The target was the bacterial glutaredoxin arsenate reductase: MKYKVAFVCVHNSCRSQMAEGWAKKLGGDIFEVYSAGTEKYPEVKPLAVQVMEEVGVDMSEHKPKLISDIPEVLDILITMGCNVTCPFVPNKHKEDWGLVDPSGGSIDDFRKTRDVIKRKVEELIERVKNGELLLN

The starting binder was a nanobody, numbered sequentially along its chain: QVQLVESGGGLVQPGGSLRLSCVASGFTLRTYLNNWFRQAPGKEREFVAGVVLTEDITYYADSVKGRFTVSRDDAKNTVYLQMNSLKPEDTGVYYCKRYDLSRGSGLWGQGTQVTVSS

Structure prediction before any mutation:
């Protein structure tokens, strides 16, 4: 049975979408992966999709979602920045990754965020596989 | 119904040039990104080049930078890939993909064959 993990930011247009992409590609054997935003936003940022496509992560089915669109109870909740006003979602483990929002920046800013997110997803997978989180 | 149709492929000698077209027809989809991919036999499709249509920003894989150029003609709903200084490793089926980033869908064309051989 896979652990339910959700990545959350305000608009679900960039950071949380990249995290969903990485988590599906790298941790699909142990995770059911979701992402959502706290506010409605019309589209995934094109540069976020582009930089992920550059590294072979297909995000063509990704779209902005709201908290109401993800499971009501999670195993793992990851927020992408300190000041995201997130409603509580019941979970067994919560982290904030405090990532810089690359929106409005260059494609290189998006690439940097992409690679930081990859590293954090890899570390999360290792922690889960090593039993380092209290997940029942 | 919306379709993407690639054309302009063919057989060309090393060092030659080809210009590929990707034409959308039918109902207009809202698209923000148009990418070109290629696939050699037995390999995965790989990113080649693209354009973010809303920002008119182009991107290229390292293997094609300086040789390939993406352009567009919005009146014809067409994106082009100008391929110069072609090499045998550029051989493959070239696909156009358009993305609807609000609805989470992508549309593939059928592909056009490019063969670079002496």

Every structure and binding outcome here was computed, not measured.

## Mutant 1: positions 99 and 102

Replacing Y with F at position 99 and S with Q at position 102, both in CDR3, was predicted to harm binding severely, so the starting design remained the current lead. No reliable pose emerged. Binder Y99 had hydrogen-bonded to target E53, and F lacks the necessary hydroxyl, though disturbing S102 against target E43 may also have mattered.

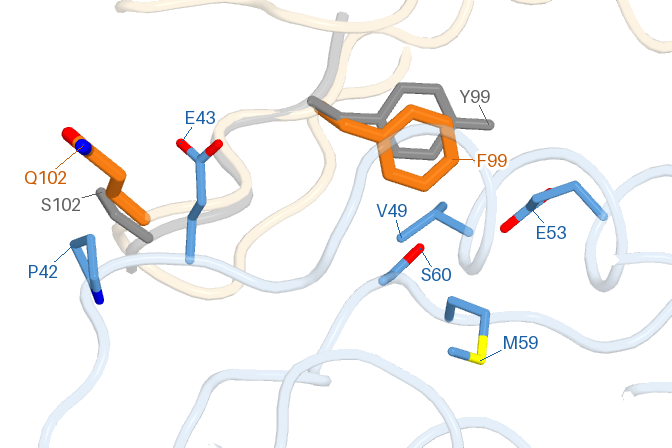
Positions 99 (Y to F) and 102 (S to Q) near target E43 and E53, with old side chains gray, new ones orange and target residues blue. Only one of the repeated predictions is pictured each time, with dashes for its possible hydrogen bonds; some don't hold up in repeat predictions, and the text doesn't count them.

## Mutant 2: positions 99 and 102 again

With Y to N at position 99 and S to R at position 102, the binder was predicted to bind more strongly and became the current lead. N99 gave up tyrosine's packing but kept the hydrogen bond to target E53, while R102 reached target P42 and formed a salt bridge with E43. Binder N35 and F47 gained contacts with target E53 and E54 respectively, and binder Y32 lost E43. Both replacements plausibly suited this acidic surface.

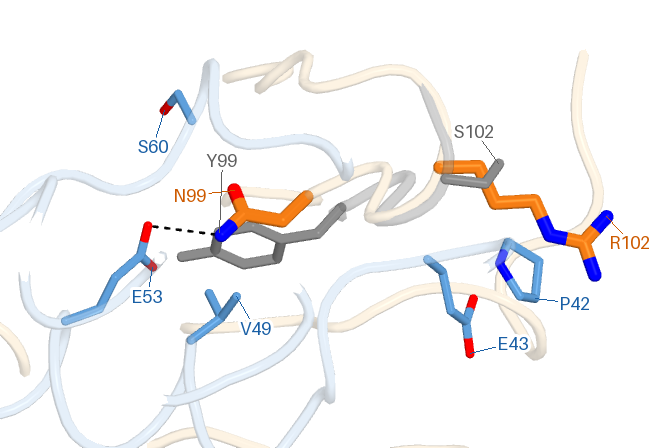
Positions 99 (Y to N) and 102 (S to R) near target P42, E43 and E53.

## Mutant 3: positions 54 and 101

Once T to S at position 54 and L to I at position 101 were in, predicted affinity was lower, and both were dropped. Binder position 54, in CDR2, lost only a glancing contact with target P46. I101 preserved leucine's packing on target P46 and V49 and its backbone hydrogen bond to V44, and added E43. The contacts did not explain the decline.

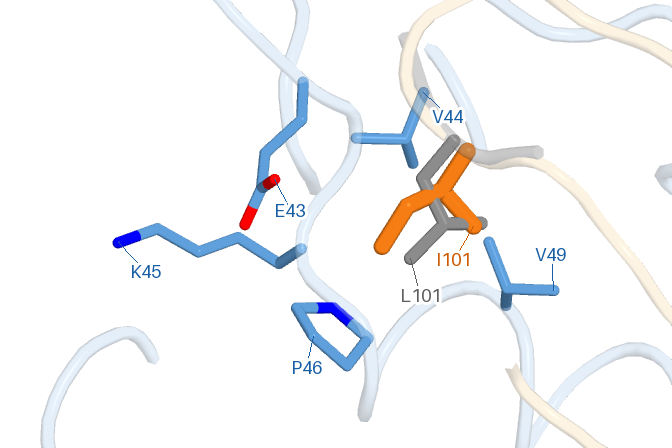
Position 101 (L to I) near target V44, P46 and V49.

## Mutant 4: positions 59 and 101

With Y to P at position 59 and L to E at position 101, modelled affinity sank far below the current lead's, and the pose became uncertain. Binder Y59, in CDR2, had covered target L47, Q50 and I107, a reach proline lacks. Glutamate probably also fitted poorly on leucine's hydrophobic patch.

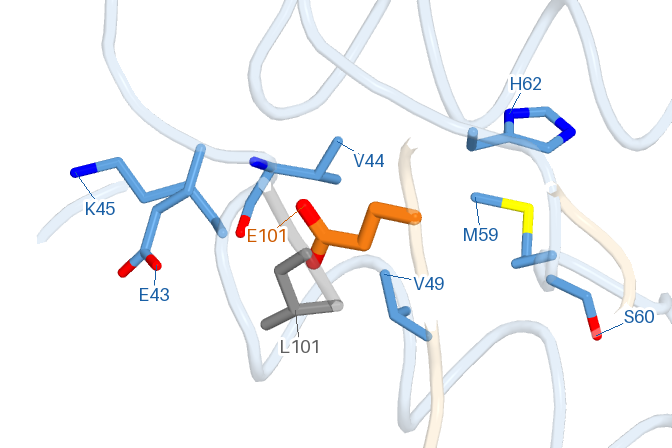
Position 101 (L to E), overlaid on the earlier pose, near target V44 and V49.

## Mutant 5: positions 59 and 106

Y to L at position 59 with G to D at position 106 was predicted to be highly detrimental, leaving no dependable pose. Leucine may have been too small to stand in for the ring. Alternatively, aspartate may have strained CDR3 where binder G106 had brushed target S60.

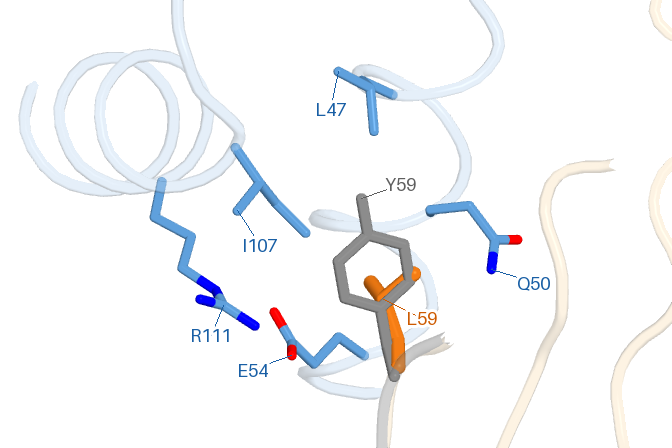
Position 59 (Y to L) near target L47, Q50 and I107.

## Mutant 6: positions 101 and 104

The mutant carrying L to F at position 101 and G to Y at position 104 was predicted to bind far more weakly than the current lead. Y104 made contacts with target P42, E61 and K63, but F101 lacked the backbone bond to target V44. Binder K97 lost its hydrogen bond to target S60, and binder R102 its salt bridge. The bulky rings probably displaced CDR3.

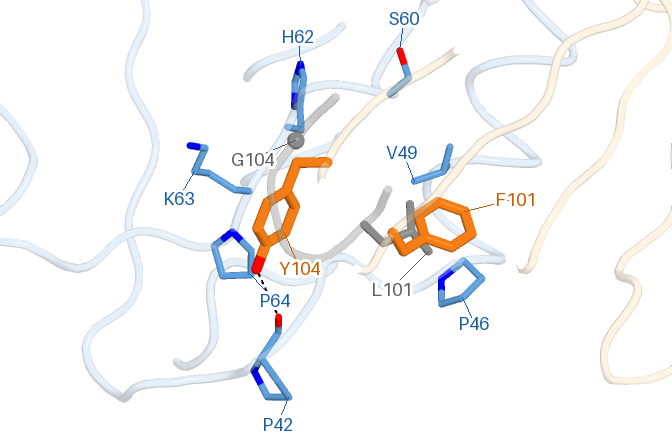
Positions 101 (L to F) and 104 (G to Y) near target P42, P46, V49 and K63.

## Mutant 7: positions 102 and 106

After R to V at position 102 and G to N at position 106, expected affinity was much lower, with no trustworthy pose. Valine could not reproduce arginine's salt bridge to target E43, and the loop again lost a flexible glycine. Either could have been responsible.

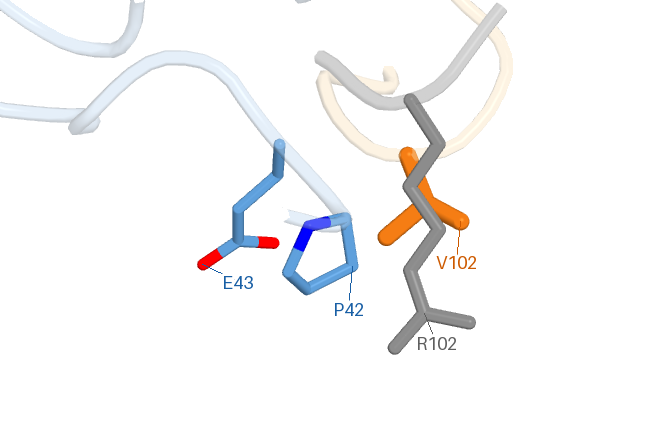
Position 102 (R to V) near target P42 and E43.

## Mutant 8: positions 31 and 99

T to S at position 31 and N to S at position 99 put predicted affinity far beneath the current lead's, and the complex could not be modelled confidently. Binder T31, in CDR1, had no stable target contact, so suspicion fell on serine being too short to retain N99's bond to target E53.

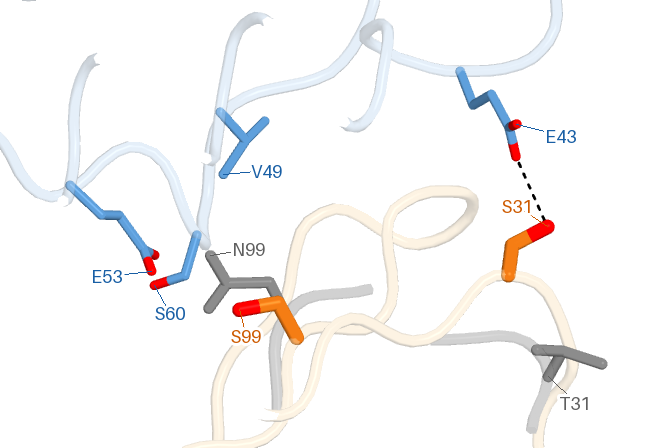
Positions 31 (T to S) and 99 (N to S), with target E43 and E53.

## Mutant 9: positions 34 and 52

N to V at position 34 and V to I at position 52 were together predicted to benefit binding, and both entered the current lead. Binder position 34, in CDR1, made no lasting target contact either way. In CDR2, V52 had rested on target P46 and Q50, whereas I52 met P46 and L47. The extra carbon may have filled this hydrophobic spot better, though V34 could have helped indirectly.

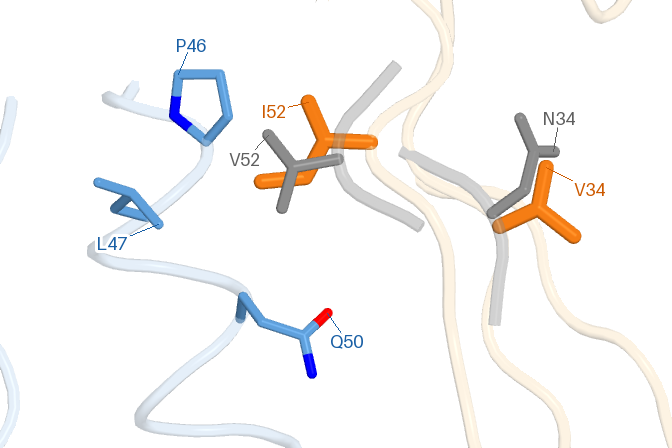
Positions 34 (N to V) and 52 (V to I), with target P46, L47 and Q50.

## Mutant 10: positions 101 and 106

With L to K at position 101 and G to T at position 106, the binder was computed to bind much more weakly and had no convincing pose. Lysine brought charge to the patch at target P46 and V49. Threonine may have distorted the backbone through which binder G106 had hydrogen-bonded to target S60 in the current lead.

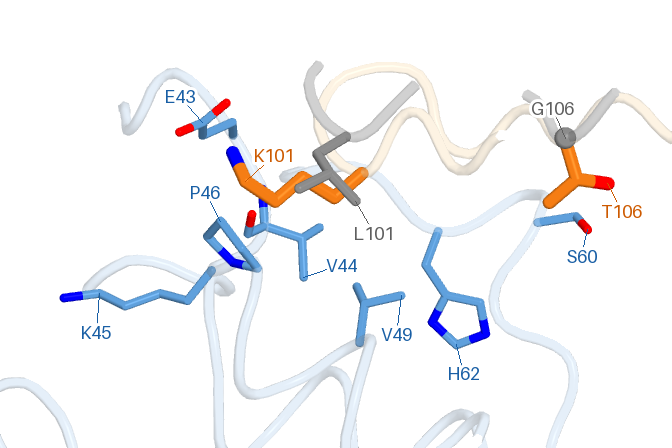
Positions 101 (L to K) and 106 (G to T), overlaid on the earlier pose, near target P46, V49 and S60.

## Mutant 11: positions 99 and 101

Once N to K at position 99 and L to Y at position 101 were introduced, predicted affinity fell sharply and the pose was unresolved. Lysine might in principle have paired with target E53, as asparagine had, but tyrosine may have crowded leucine's place beside target V44.

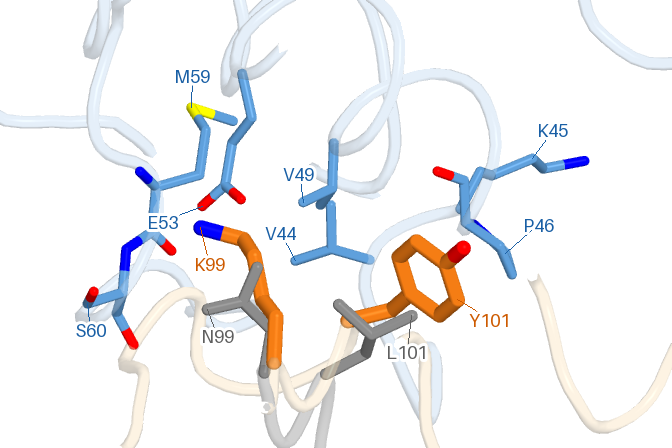
Positions 99 (N to K) and 101 (L to Y), overlaid on the earlier pose, near target V44 and E53.

## Mutant 12: positions 53 and 57

L to F at position 53 and I to S at position 57 lifted modelled affinity, making this mutant the current lead. Neither CDR2 position touched the target consistently, before or after. However, binder L33 gained packing on target P46, and binder I52 on target Q50, suggesting an indirect adjustment of the loops.

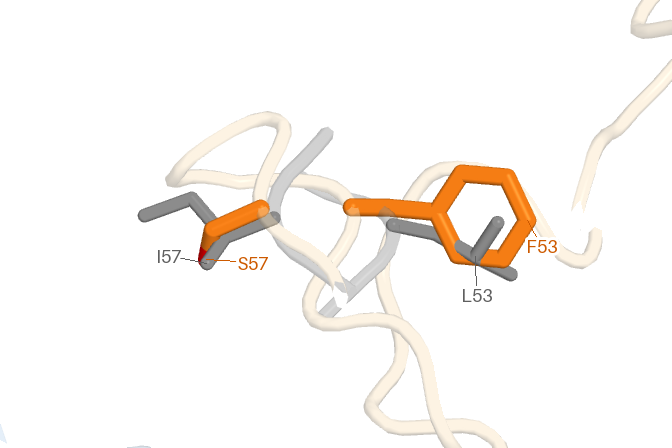
Positions 53 (L to F) and 57 (I to S), with no target residue close enough to draw.

## Mutant 13: positions 55 and 97

E to Q at position 55 with K to E at position 97 was predicted to damage binding badly, and no credible pose remained. Binder E55 had only grazed target P46 and L47. Binder K97 had formed salt bridges with target E53 and D58, so repulsion from the reversed charge was the likelier cause.

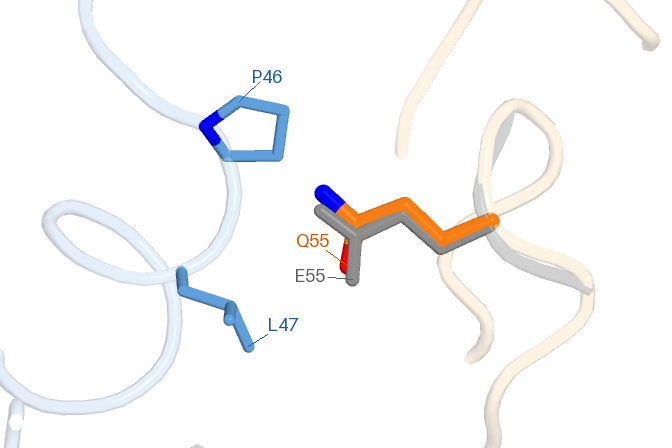
Position 55 (E to Q), overlaid on the earlier pose, near target P46 and L47.

## Mutant 14: positions 52 and 104

The mutant with I to L at position 52 and G to R at position 104 was expected to bind far more weakly than the current lead. L52 kept target P46 but lost L47 and Q50. R104 lay against target E61, H62 and K63, yet binder K97 and L101 lost their hydrogen bonds to target S60 and V44 respectively, again suggesting a displaced CDR3.

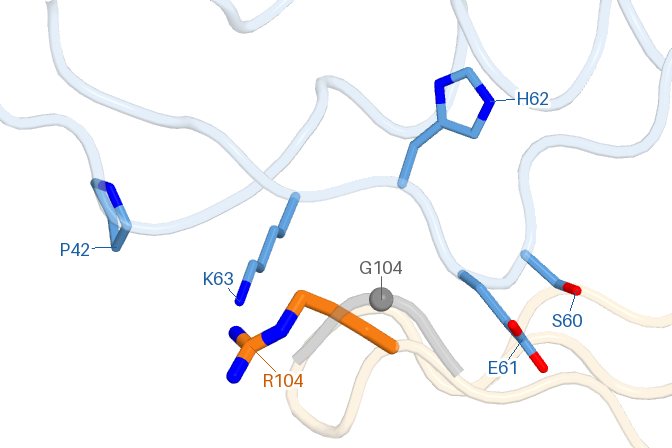
Position 104 (G to R) near target E61, H62 and K63.

## Mutant 15: positions 35 and 52

With N to S at position 35 and I to L at position 52 in place, computed affinity was much lower. S35, in CDR1, still hydrogen-bonded to target E53 but no longer to Q50. L52 again held only target P46, which binder L33 lost, as in the previous mutant. Isoleucine's branching seemed the better fit.

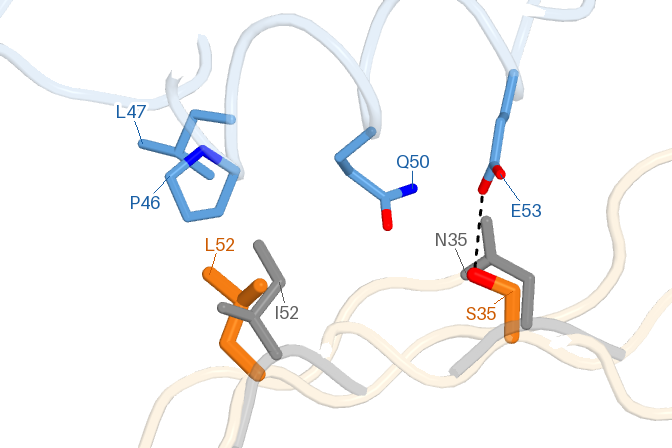
Positions 35 (N to S) and 52 (I to L) near target P46, L47, Q50 and E53.

## Mutant 16: positions 101 and 103

L to E at position 101 and R to Y at position 103 left predicted affinity far below the current lead's, without a reliable pose. Binder R103 had merely skimmed target K63, so exchanging hydrophobic L101 for an acid probably mattered more.

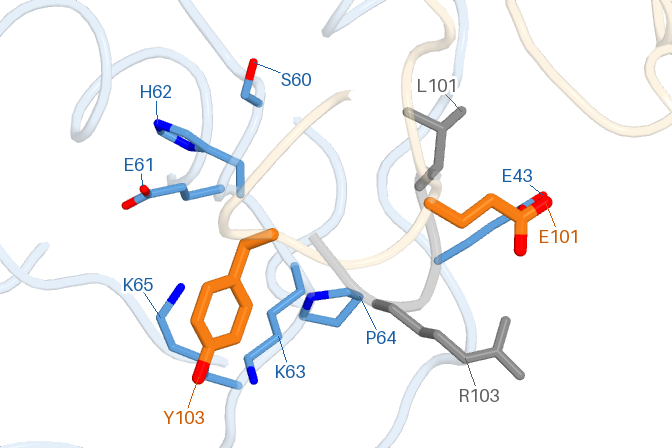
Positions 101 (L to E) and 103 (R to Y), overlaid on the earlier pose, near target E43 and K63.

## What the predictions favored

The best design was mutant 12, which combined V34, I52, F53, S57, N99 and R102. It had a confidently modelled interface and was predicted to bind far better than the start: QVQLVESGGGLVQPGGSLRLSCVASGFTLRTYLVNWFRQAPGKEREFVAGVIFTEDSTYYADSVKGRFTVSRDDAKNTVYLQMNSLKPEDTGVYYCKRNDLRRGSGLWGQGTQVTVSS

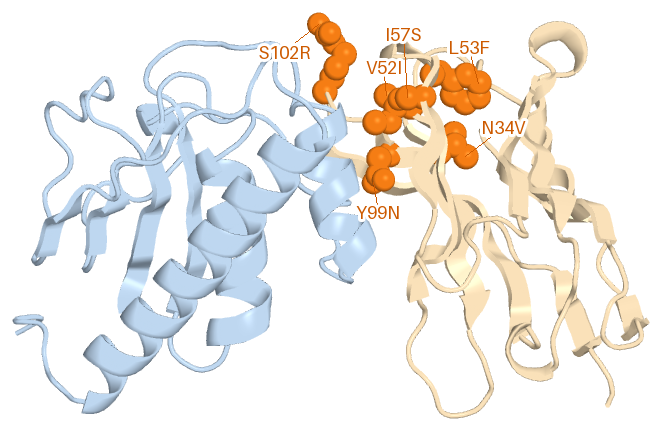
The final complex, with the target pale blue, the binder pale orange and changed side chains as orange spheres.

Replacements always came in pairs, so individual preferences remained inferences. Over target P46, L47, V49 and I107, the predictions favored well-fitted hydrophobic side chains from binder L33, I52, Y59 and L101. Around target Q50, E53 and D58, they favored hydrogen-bond donors and positive charge from binder N35, N99 and K97, with framework F37 and F47 packing alongside. Binder R102 suited target P42 and E43, although its salt bridge was absent from the final model.

CDR3 also gripped backbone to backbone, with binder L101 on target V44 and binder S105 on target S60. The predictions argued against charge or aromatic bulk at binder position 101, an acid at 97, leucine at 52, shortening N35 or N99, and replacing Y59, G104 or G106.